Q: What is the target, and where is its site?

A: It is RelE, an addiction module toxin from Desulfitobacteriaceae. The site spans its N-terminal loops, a short strand and neighbouring helices. All structures and binding effects here are predictions from computer models, not measurements.

Q: The target sequence is: MRFYKGWNIIKIKYKNKKIQKQCTDYCLAKKDFGVQVAEKLFSLIEFINNACNLNDVAVIPTHHLHPLHGARNGEFSLDLGRRLGWRLIVIPLNDEGNKWDTNDISIIYKSTSVILVLEVSNHYE

The starting antibody Fv is: VH: QVQLVQSGAEVAKPGTSVKLSCKASGYLFKFAVMQWVKQRPGQGLEWIGTIALSRGQTGYAQKFQGKATLTADKSSKTVYMHLSSLASEDSAVYYCARSLNLNQMDFPYWGQGTSVTVSS VL: DIVMTQSHLSMSTSLGDPVSITCKASQDVEDEVAWYQQKPGQSPRRLIYSADLRTIGVPDRFTGSGAGTDFTFTISSVQAEDLAVYYCQQSLDMPFTFGGGTKLEIK

A model of the two together, with the target as the first chain:
């Protein structure tokens, strides 16, 4: 489906049209988040697009890919510049298009072929 | 802003080859995905192929296998298309374009086009 | 290959009138359809992507809709500067095929 011959990619879906446009239109991202956050956001998306699986993303310390807990169980955070305070929040999806029903991070990172982007967030607001 | 500047018009004899260039500028060039499109006079748009610089991979329409070869020079931010064994049907305007990324492969950025004329 | 079919080679309309251009994919392309405008002597310009998202700076009169195999591009009130050829394209799977184009003519 999303795999061009020999081109394995992680498919990116979006919660709504607003976040989709913010992540696919660099000028809008600059307007909404500022130049530094927009650059980090688009660089991170390009990194994810070139990863074999989420484990490639997770091993890069500056991305700081990690699960969220409690009411946000199944959601994961990625840093968009640690001093900037911005995060990309995603849900890794299983083959059925749902949250994983396992808590095994190794399985999630190796087996996720689709992520759902929820928001670009400033945690310090 | 992203700009794609293509090389000048080419006039070539049948059976020869040409190499067209497309220099990209602008933001976030790190993982460029570049596209090439053919348009014959008075005709529609025809996709030729893609070169993804970060993965070093190419993909071609079957019609252009062996006709077109895409290469890149990352240091100069330039991609090239080599057209071989030129014939009259290769006379066209050739566009380069840039996709946003591998998850958004439509063409938001276009070069100005390079005219290739094959004549005896 | 996924064939993108635009049923009309040309359409004629009056200034201020709406016009809709259709594009049919030979198989399910999800929402991976873009629409391009090409004015005489110019490079194509993307107006719509992901079926219904407008490129920044494109006027509100240009809209897109559809999913799966049936896609529509609409100009709600045609202006003189809209004289162009309009192409649909699927970008789900290589080769990234274009429709044959629809020339919009202003009466």
């Amino acid at each position: 489906m999303r795999f061009y011959k020999g081109w394995n990619i992680i498919k990116i879906k979006y919660k709504n049209k607003k976040i989709q446009k913010q992540c696919t239109d660099y000028c809008l991202a600059k307007k909404d988040f500022g130049v530094q956050v927009a650059e980090k956001l688009f660089s991170l998306i390009e990194f994810i697009n070139n990863a074999c699986n989420l484990n490639d993303v997770a091993v890069i310390p500056t991305h700081h890919l990690h699960p969220l807990h409690g009411a946000r169980n199944g959601e994961f955070s990625l840093d968009l510049g640690r001093r900037l305070g911005w995060r990309l929040i995603v849900i890794p999806l299983n083959d059925e298009g749902n949250k994983w029903d396992t808590n095994d991070i190794s399985i999630i990172y190796k087996s996720t072929s689709v992520i759902l982007v929820l928001e670009v967030s400033n945690h310090y607001e | 802003q992203v700009q794609l500047v293509q090389s000048g018009a080419e006039v070539a004899k049948p059976g020869t080859s040409v190499k067209l260039s497309c220099k990209a500028s602008g933001y976030l060039f790190k993982f460029a995905v570049m596209q090439w499109v053919k348009q014959r006079p008075g005709q529609g748009l025809e996709w030729i192929g893609t070169i993804a610089l970060s993965r070093g991979q190419t993909g071609y329409a079957q019609k252009f296998q062996g006709k077109a070869t895409l290469t890149a020079d990352k240091s100069s931010k330039t991609v090239y298309m080599h057209l071989s064994s030129l014939a009259s049907e290769d006379s066209a305007v050739y566009y380069c374009a840039r996709s946003l990324n591998l998850n958004q492969m439509d063409f938001p950025y276009w070069g100005q086009g390079t005219s290739v004329t094959v004549s005896s | 290959d996924i064939v993108m079919t635009q049923s009309h080679l040309s359409m004629s309309t009056s200034l201020g009138d709406p016009v809709s251009i259709t594009c049919k994919a030979s198989q399910d392309v999800e929402d991976e359809v873009a629409w391009y405008q090409q004015k005489p002597g110019q490079s194509p310009r993307r107006l719509i992507y992901s079926a219904d998202l407008r490129t920044i700076g494109v006027p509100d009169r240009f809209t897109g809709s559809g999913a799966g195999t049936d896609f529509t591009f609409t100009i709600s009130s045609v202006q003189a500067e809209d004289l162009a050829v309009y192409y649909c394209q699927q970008s789900l799977d290589m080769p990234f095929t274009f429709g044959g184009g629809t020339k919009l003519e202003i009466k």

How are residues named?

A: Numbering is sequential along each chain. Binder residues are marked heavy or light; all others are the target's.

Q: Heavy Asn101 hydrogen-bonds to Asn49, light Tyr49 to Thr24, and light Leu53 lies against Lys17 and Gln20. Would heavy N101I with light Y49E and L53F be expected to bind less well than the start?

A: Yes, it is predicted to bind far less well. No reliable bound structure emerges, so contacts cannot identify the cause.

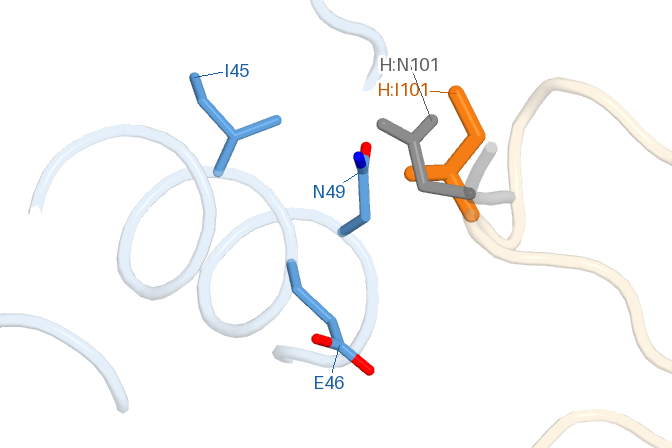
Heavy N101I near target Ile45, Glu46 and Asn49, with the old side chain gray, the new orange and the target blue. Throughout, dashed lines are the polar contacts of just the one model drawn; the text goes by what most predictions agree on, which may be fewer bonds.

Q: Heavy Leu28 grazes Phe42, heavy Arg55 bonds to the Asn8 and Asn49 backbones, and light Asp52 pairs with Lys17. Does predicted binding survive heavy L28Y and R55L with light D52I intact?

A: No, it is predicted to weaken greatly. Heavy Tyr28 bonds to Glu39, but heavy Leu55 and light Ile52 merely rest against Trp7 and Lys17, respectively. Losing the salt bridge may contribute.

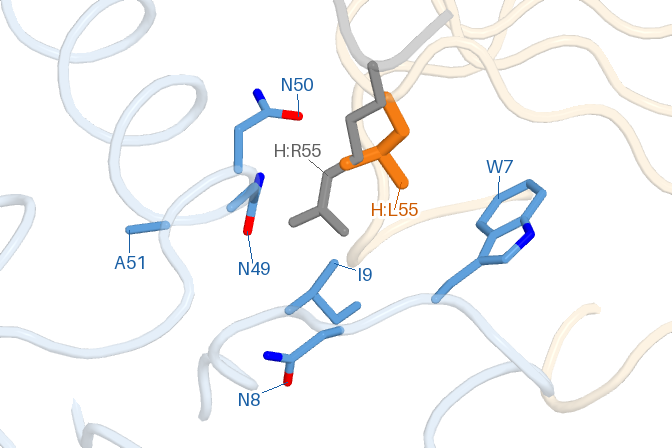
Heavy R55L near target Trp7, Asn8 and Asn49.

Q: Heavy Phe31 contacts Glu46, heavy Leu100 contacts Thr24 and Phe42, and light Ser91 skims Arg2. Should heavy F31L and L100R with light S91M be expected to bind worse?

A: Yes, it is expected to bind far worse, with no dependable placement. Arginine may be ill suited to the nonpolar Phe42 surface.

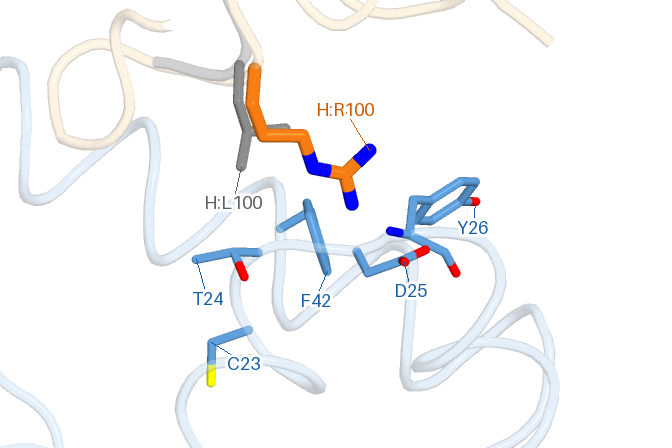
Heavy L100R, laid onto the earlier pose, near target Thr24 and Phe42.

Q: Heavy Tyr27 meets Tyr26, heavy Asn103 bonds to Asn49 and the Ile10 and Ile12 backbones, and light Phe96 meets Tyr4. What verdict would you give heavy Y27F and N103E with light F96G?

A: Unfavourable; predicted binding drops steeply and the pose is uncertain. Asparagine's amide both donates and accepts hydrogen bonds, a pairing glutamate probably cannot reproduce.

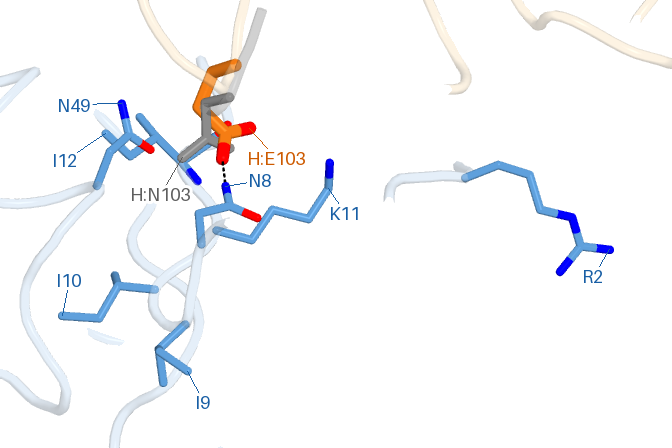
Heavy N103E near target Ile10, Ile12 and Asn49.

Q: Heavy Y27N and light L53Y alter the residues against Tyr26 and against Lys17 and Gln20. Is this mutant a gain, a loss or neutral?

A: A large predicted loss, without a trustworthy pose. Both mutants with a ring at light 53 fare badly, hinting at limited room, though neither isolates it.

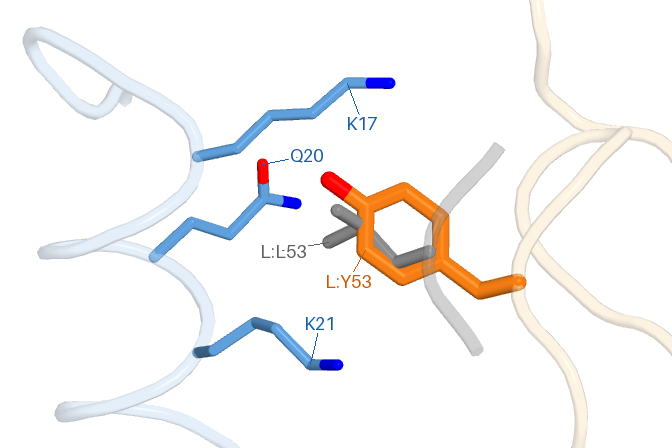
Light L53Y near target Lys17, Gln20 and Lys21.

Q: Heavy Arg55 has its backbone bonds, heavy Thr58 brushes Trp7, and light Arg54's backbone bonds to Lys21. Are heavy R55N and T58P with light R54L predicted to make a stronger binder or a weaker one?

A: Neither; modelled binding is equivalent. Heavy Asn55 leans on Trp7, heavy Pro58 has no lasting contact, and light Leu54 grazes Lys21. A new salt bridge from heavy Arg98 to Glu46 may offset the lost bonds.

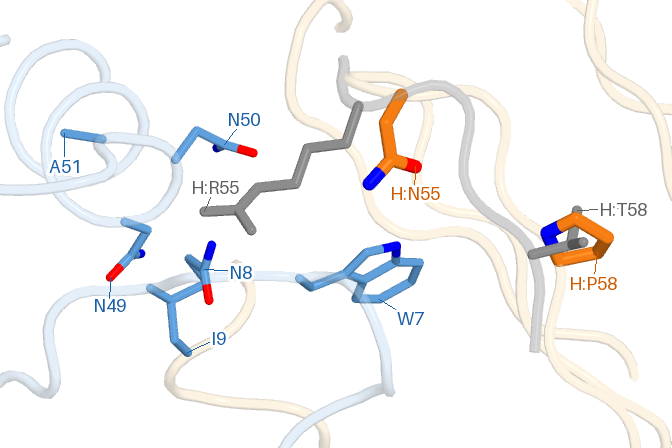
Heavy R55N and T58P near target Trp7, Asn8 and Asn49.

Q: Light Leu92 and Asp93 skim Tyr4, which light Phe96 presses against. Would the light L92Y, D93S and F96L mutant be expected to bind less well?

A: No, comparable binding is predicted. Light Tyr92 bonds to Met1 and Arg2, light Ser93 brushes both, and light Leu96 leaves Tyr4. Gains and losses may cancel.

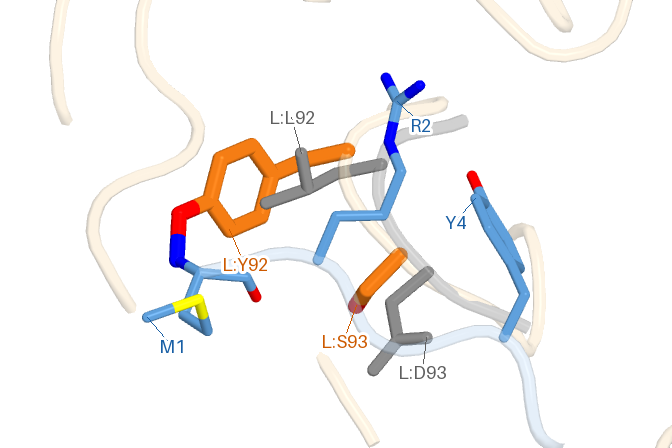
Light L92Y and D93S near target Met1, Arg2 and Tyr4.

Q: Heavy Ser54 bonds to Asn50, heavy Asn101 to Asn49, and light Ile56 touches Asp25 and Cys27. Does modelled binding survive heavy S54P and N101I with light I56V?

A: It is predicted to weaken. Heavy Pro54 only grazes Asn50, heavy Ile101 shifts to Ile45 and Glu46, and light Val56 adds Leu28. The new packing apparently cannot replace the lost hydrogen bonds and a vanished salt bridge from light Glu30 to Lys11.

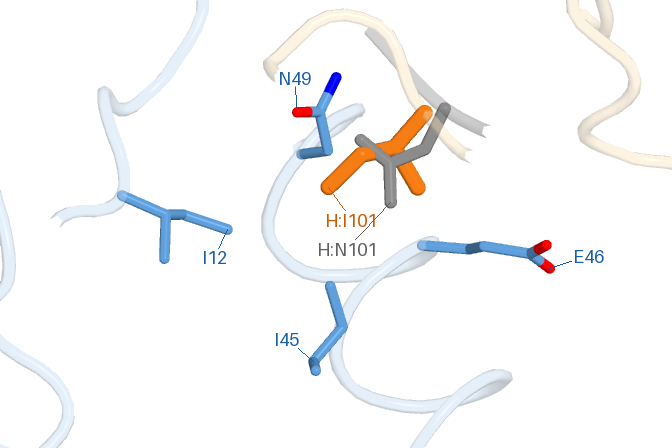
Heavy N101I near target Ile12, Ile45, Glu46 and Asn49.

Q: Heavy Gly59 just reaches Trp7, while heavy Asn103 holds the Ile10 and Ile12 backbones. Should heavy G59A with N103L be expected to bind worse?

A: Yes, far worse by prediction, with no convincing pose. Leucine is about asparagine's size but lacks its amide, again suggesting those bonds matter. The start remains the best design so far.

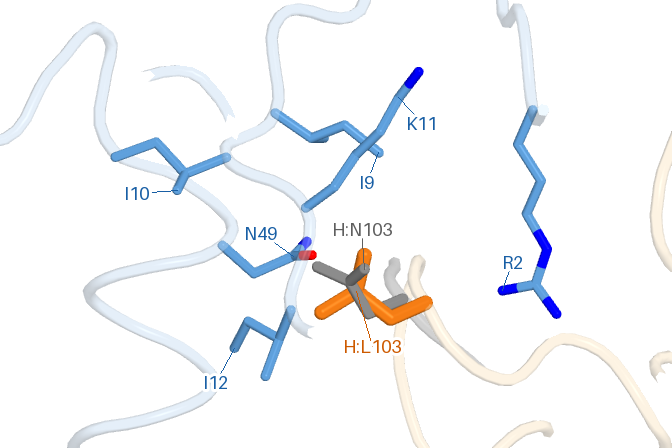
Heavy N103L near target Ile10, Lys11 and Ile12.

Q: Heavy Leu28 skims Phe42, Ser43 and Glu46, and heavy Leu102 sits among Trp7, Ile9 and Asn49. What is your verdict on heavy L28Y with L102M?

A: Favourable; computed binding goes up, and both are kept. Heavy Met102 retains those neighbours and adds Asn50, while heavy Tyr28 brushes Glu39. Flexible methionine may fit better, though either replacement could be responsible.

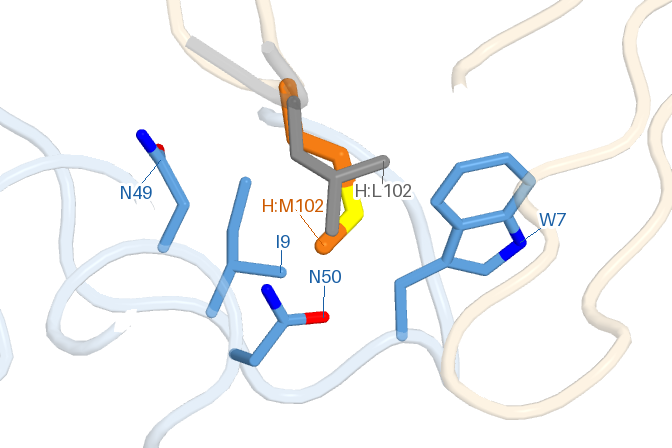
Heavy L102M near target Trp7, Ile9, Asn49 and Asn50.

Q: Now heavy Gln57 contacts Trp7, light Ile56 grazes Asp25 and Cys27, and light Leu92 meets Arg2. How would you label heavy Q57L with light I56F and L92Y?

A: A predicted gain, and all carry forward. Heavy Leu57 covers Gly6 and Trp7. Light Phe56 lies against Cys27, Leu28 and Lys31, and light Tyr92 against Met1, their backbones bonding to Asp25 and Arg2, respectively. Broader packing probably helps.

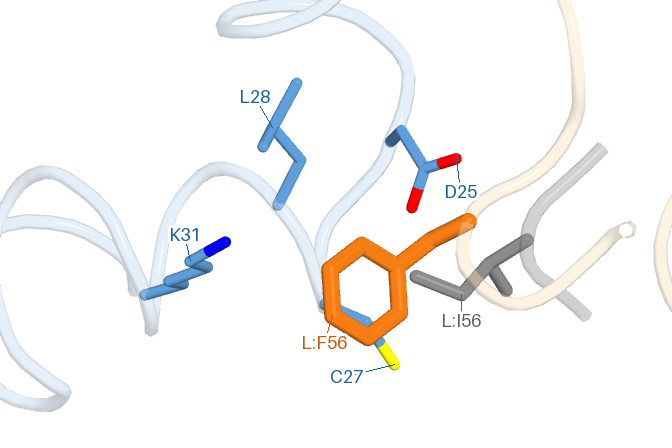
Light I56F near target Asp25, Cys27, Leu28 and Lys31.

Q: Heavy Phe29 skims Phe42, heavy Leu100 contacts Thr24 and Phe42, and heavy Met105 brushes Met1 and Trp7. Is the heavy F29Y, L100V and M105A mutant predicted to be stronger or weaker than the best design so far?

A: Neither; predicted binding is equivalent, and it is not kept. Heavy Val100 still meets Phe42, perhaps all that is needed there, while heavy Tyr29 and Ala105 give up only marginal contacts.

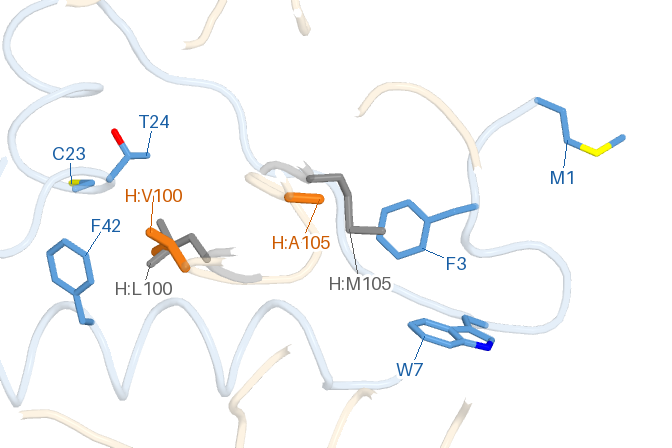
Heavy L100V and M105A near target Met1, Trp7, Thr24 and Phe42.

Q: Heavy Met102 touches Trp7, Ile9 and Asn50, and light Tyr49 bonds to Thr24. Would heavy M102E with light Y49S be expected to bind less well?

A: Yes, predicted binding is weaker. Heavy Glu102 keeps Trp7 and bonds to the Asn8 backbone but loses Ile9, and light Ser49 loses Thr24. Charge probably suits that hydrophobic patch poorly, and serine seems too short.

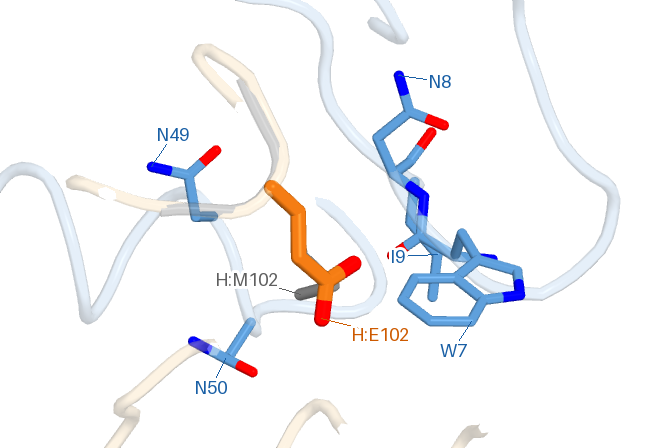
Heavy M102E near target Trp7, Asn8 and Ile9.

Q: Heavy Tyr28 now meets Tyr26, light Phe56 reaches Lys31, and light Met94 contacts Trp7 while its backbone bonds to Tyr4. Does predicted binding survive heavy Y28L with light F56I and M94P intact?

A: No, modelled binding weakens sharply. Heavy Leu28 moves to Ser43, light Ile56 loses Lys31, and light Pro94 rests on Phe3 and Tyr4 without the bond, possibly because proline lacks a backbone NH. Any of these may contribute.

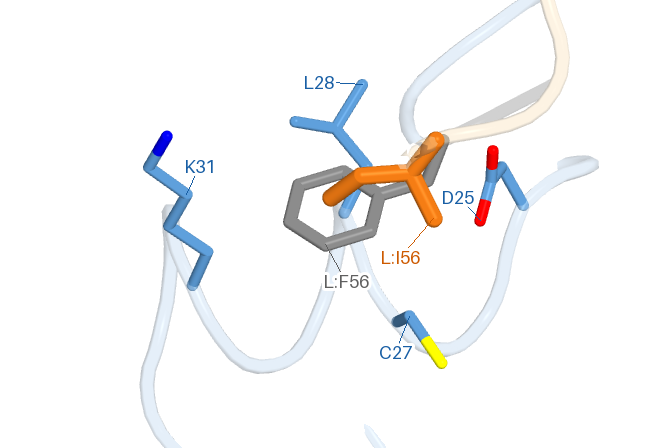
Light F56I near target Cys27, Leu28 and Lys31.

Q: Heavy Phe29 grazes Phe42, heavy Leu100 lies against it, and light Phe56 spans Cys27, Leu28 and Lys31. Should heavy F29Y and L100F with light F56Q be expected to bind worse?

A: Yes, worse binding is expected. Heavy Tyr29 has no stable contact, and heavy Phe100 adds Cys23, but light Gln56 retains only Cys27. Losing that ring's packing is a plausible cause.

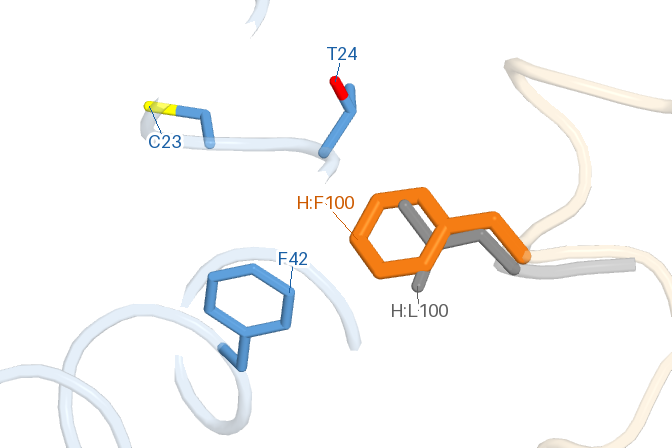
Heavy L100F near target Cys23, Thr24 and Phe42.

Q: Heavy Tyr27 and Ala32 now make no consistent contact, and heavy Ala52 touches Trp7. What verdict would you give heavy Y27N, A32P and A52V?

A: Favourable; predicted binding rises, and all are kept. Heavy Asn27 skims Glu39, heavy Pro32 skims Glu46, and heavy Val52 stays on Trp7. These contacts do not explain the gain, although proline might stiffen its loop.

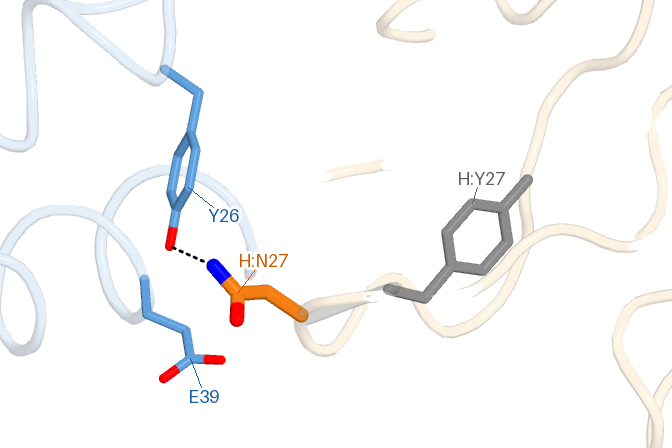
Heavy Y27N, with the old binder laid onto the new pose, near target Tyr26 and Glu39.

Q: Which design is best overall?

A: The one carrying heavy Y27N, L28Y, A32P, A52V, Q57L and L102M with light I56F and L92Y. It is predicted to bind far better than the start, with a confidently modelled interface: VH: QVQLVQSGAEVAKPGTSVKLSCKASGNYFKFPVMQWVKQRPGQGLEWIGTIVLSRGLTGYAQKFQGKATLTADKSSKTVYMHLSSLASEDSAVYYCARSLNMNQMDFPYWGQGTSVTVSS VL: DIVMTQSHLSMSTSLGDPVSITCKASQDVEDEVAWYQQKPGQSPRRLIYSADLRTFGVPDRFTGSGAGTDFTFTISSVQAEDLAVYYCQQSYDMPFTFGGGTKLEIK

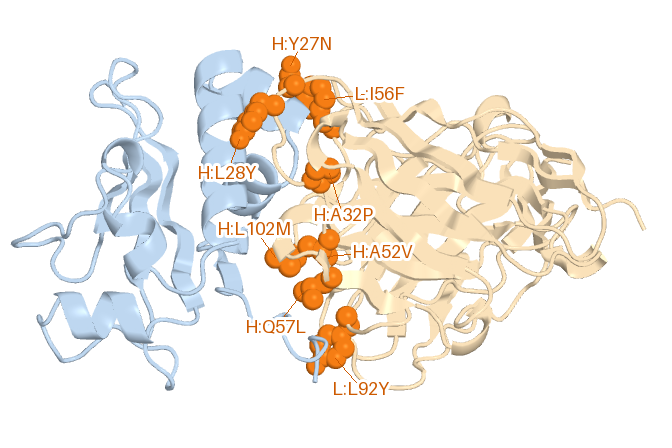
The final complex, with the target pale blue, the binder pale orange and changed side chains as orange spheres.

Q: What does this target want from a binder?

A: The predictions favour a polar centre: an amide at heavy 103 for the Ile10 and Ile12 backbones, with heavy Asn101 and Ser54 facing Asn49 and Asn50. Around it they favour nonpolar side chains at heavy 52, 57 and 102 over Trp7 and Ile9, and an aliphatic one at heavy 100 against Phe42. On the light chain they favour light Tyr49 at Thr24, light Asp52 opposite Lys17, light Leu53 beside it, light Phe56 across Cys27, Leu28 and Lys31, and light Met94 on Trp7.

They argue against replacing heavy Asn103, putting charge at heavy 100 or 102, a ring at light 53 or proline at light 94. Since every mutant combines replacements, each preference remains an inference.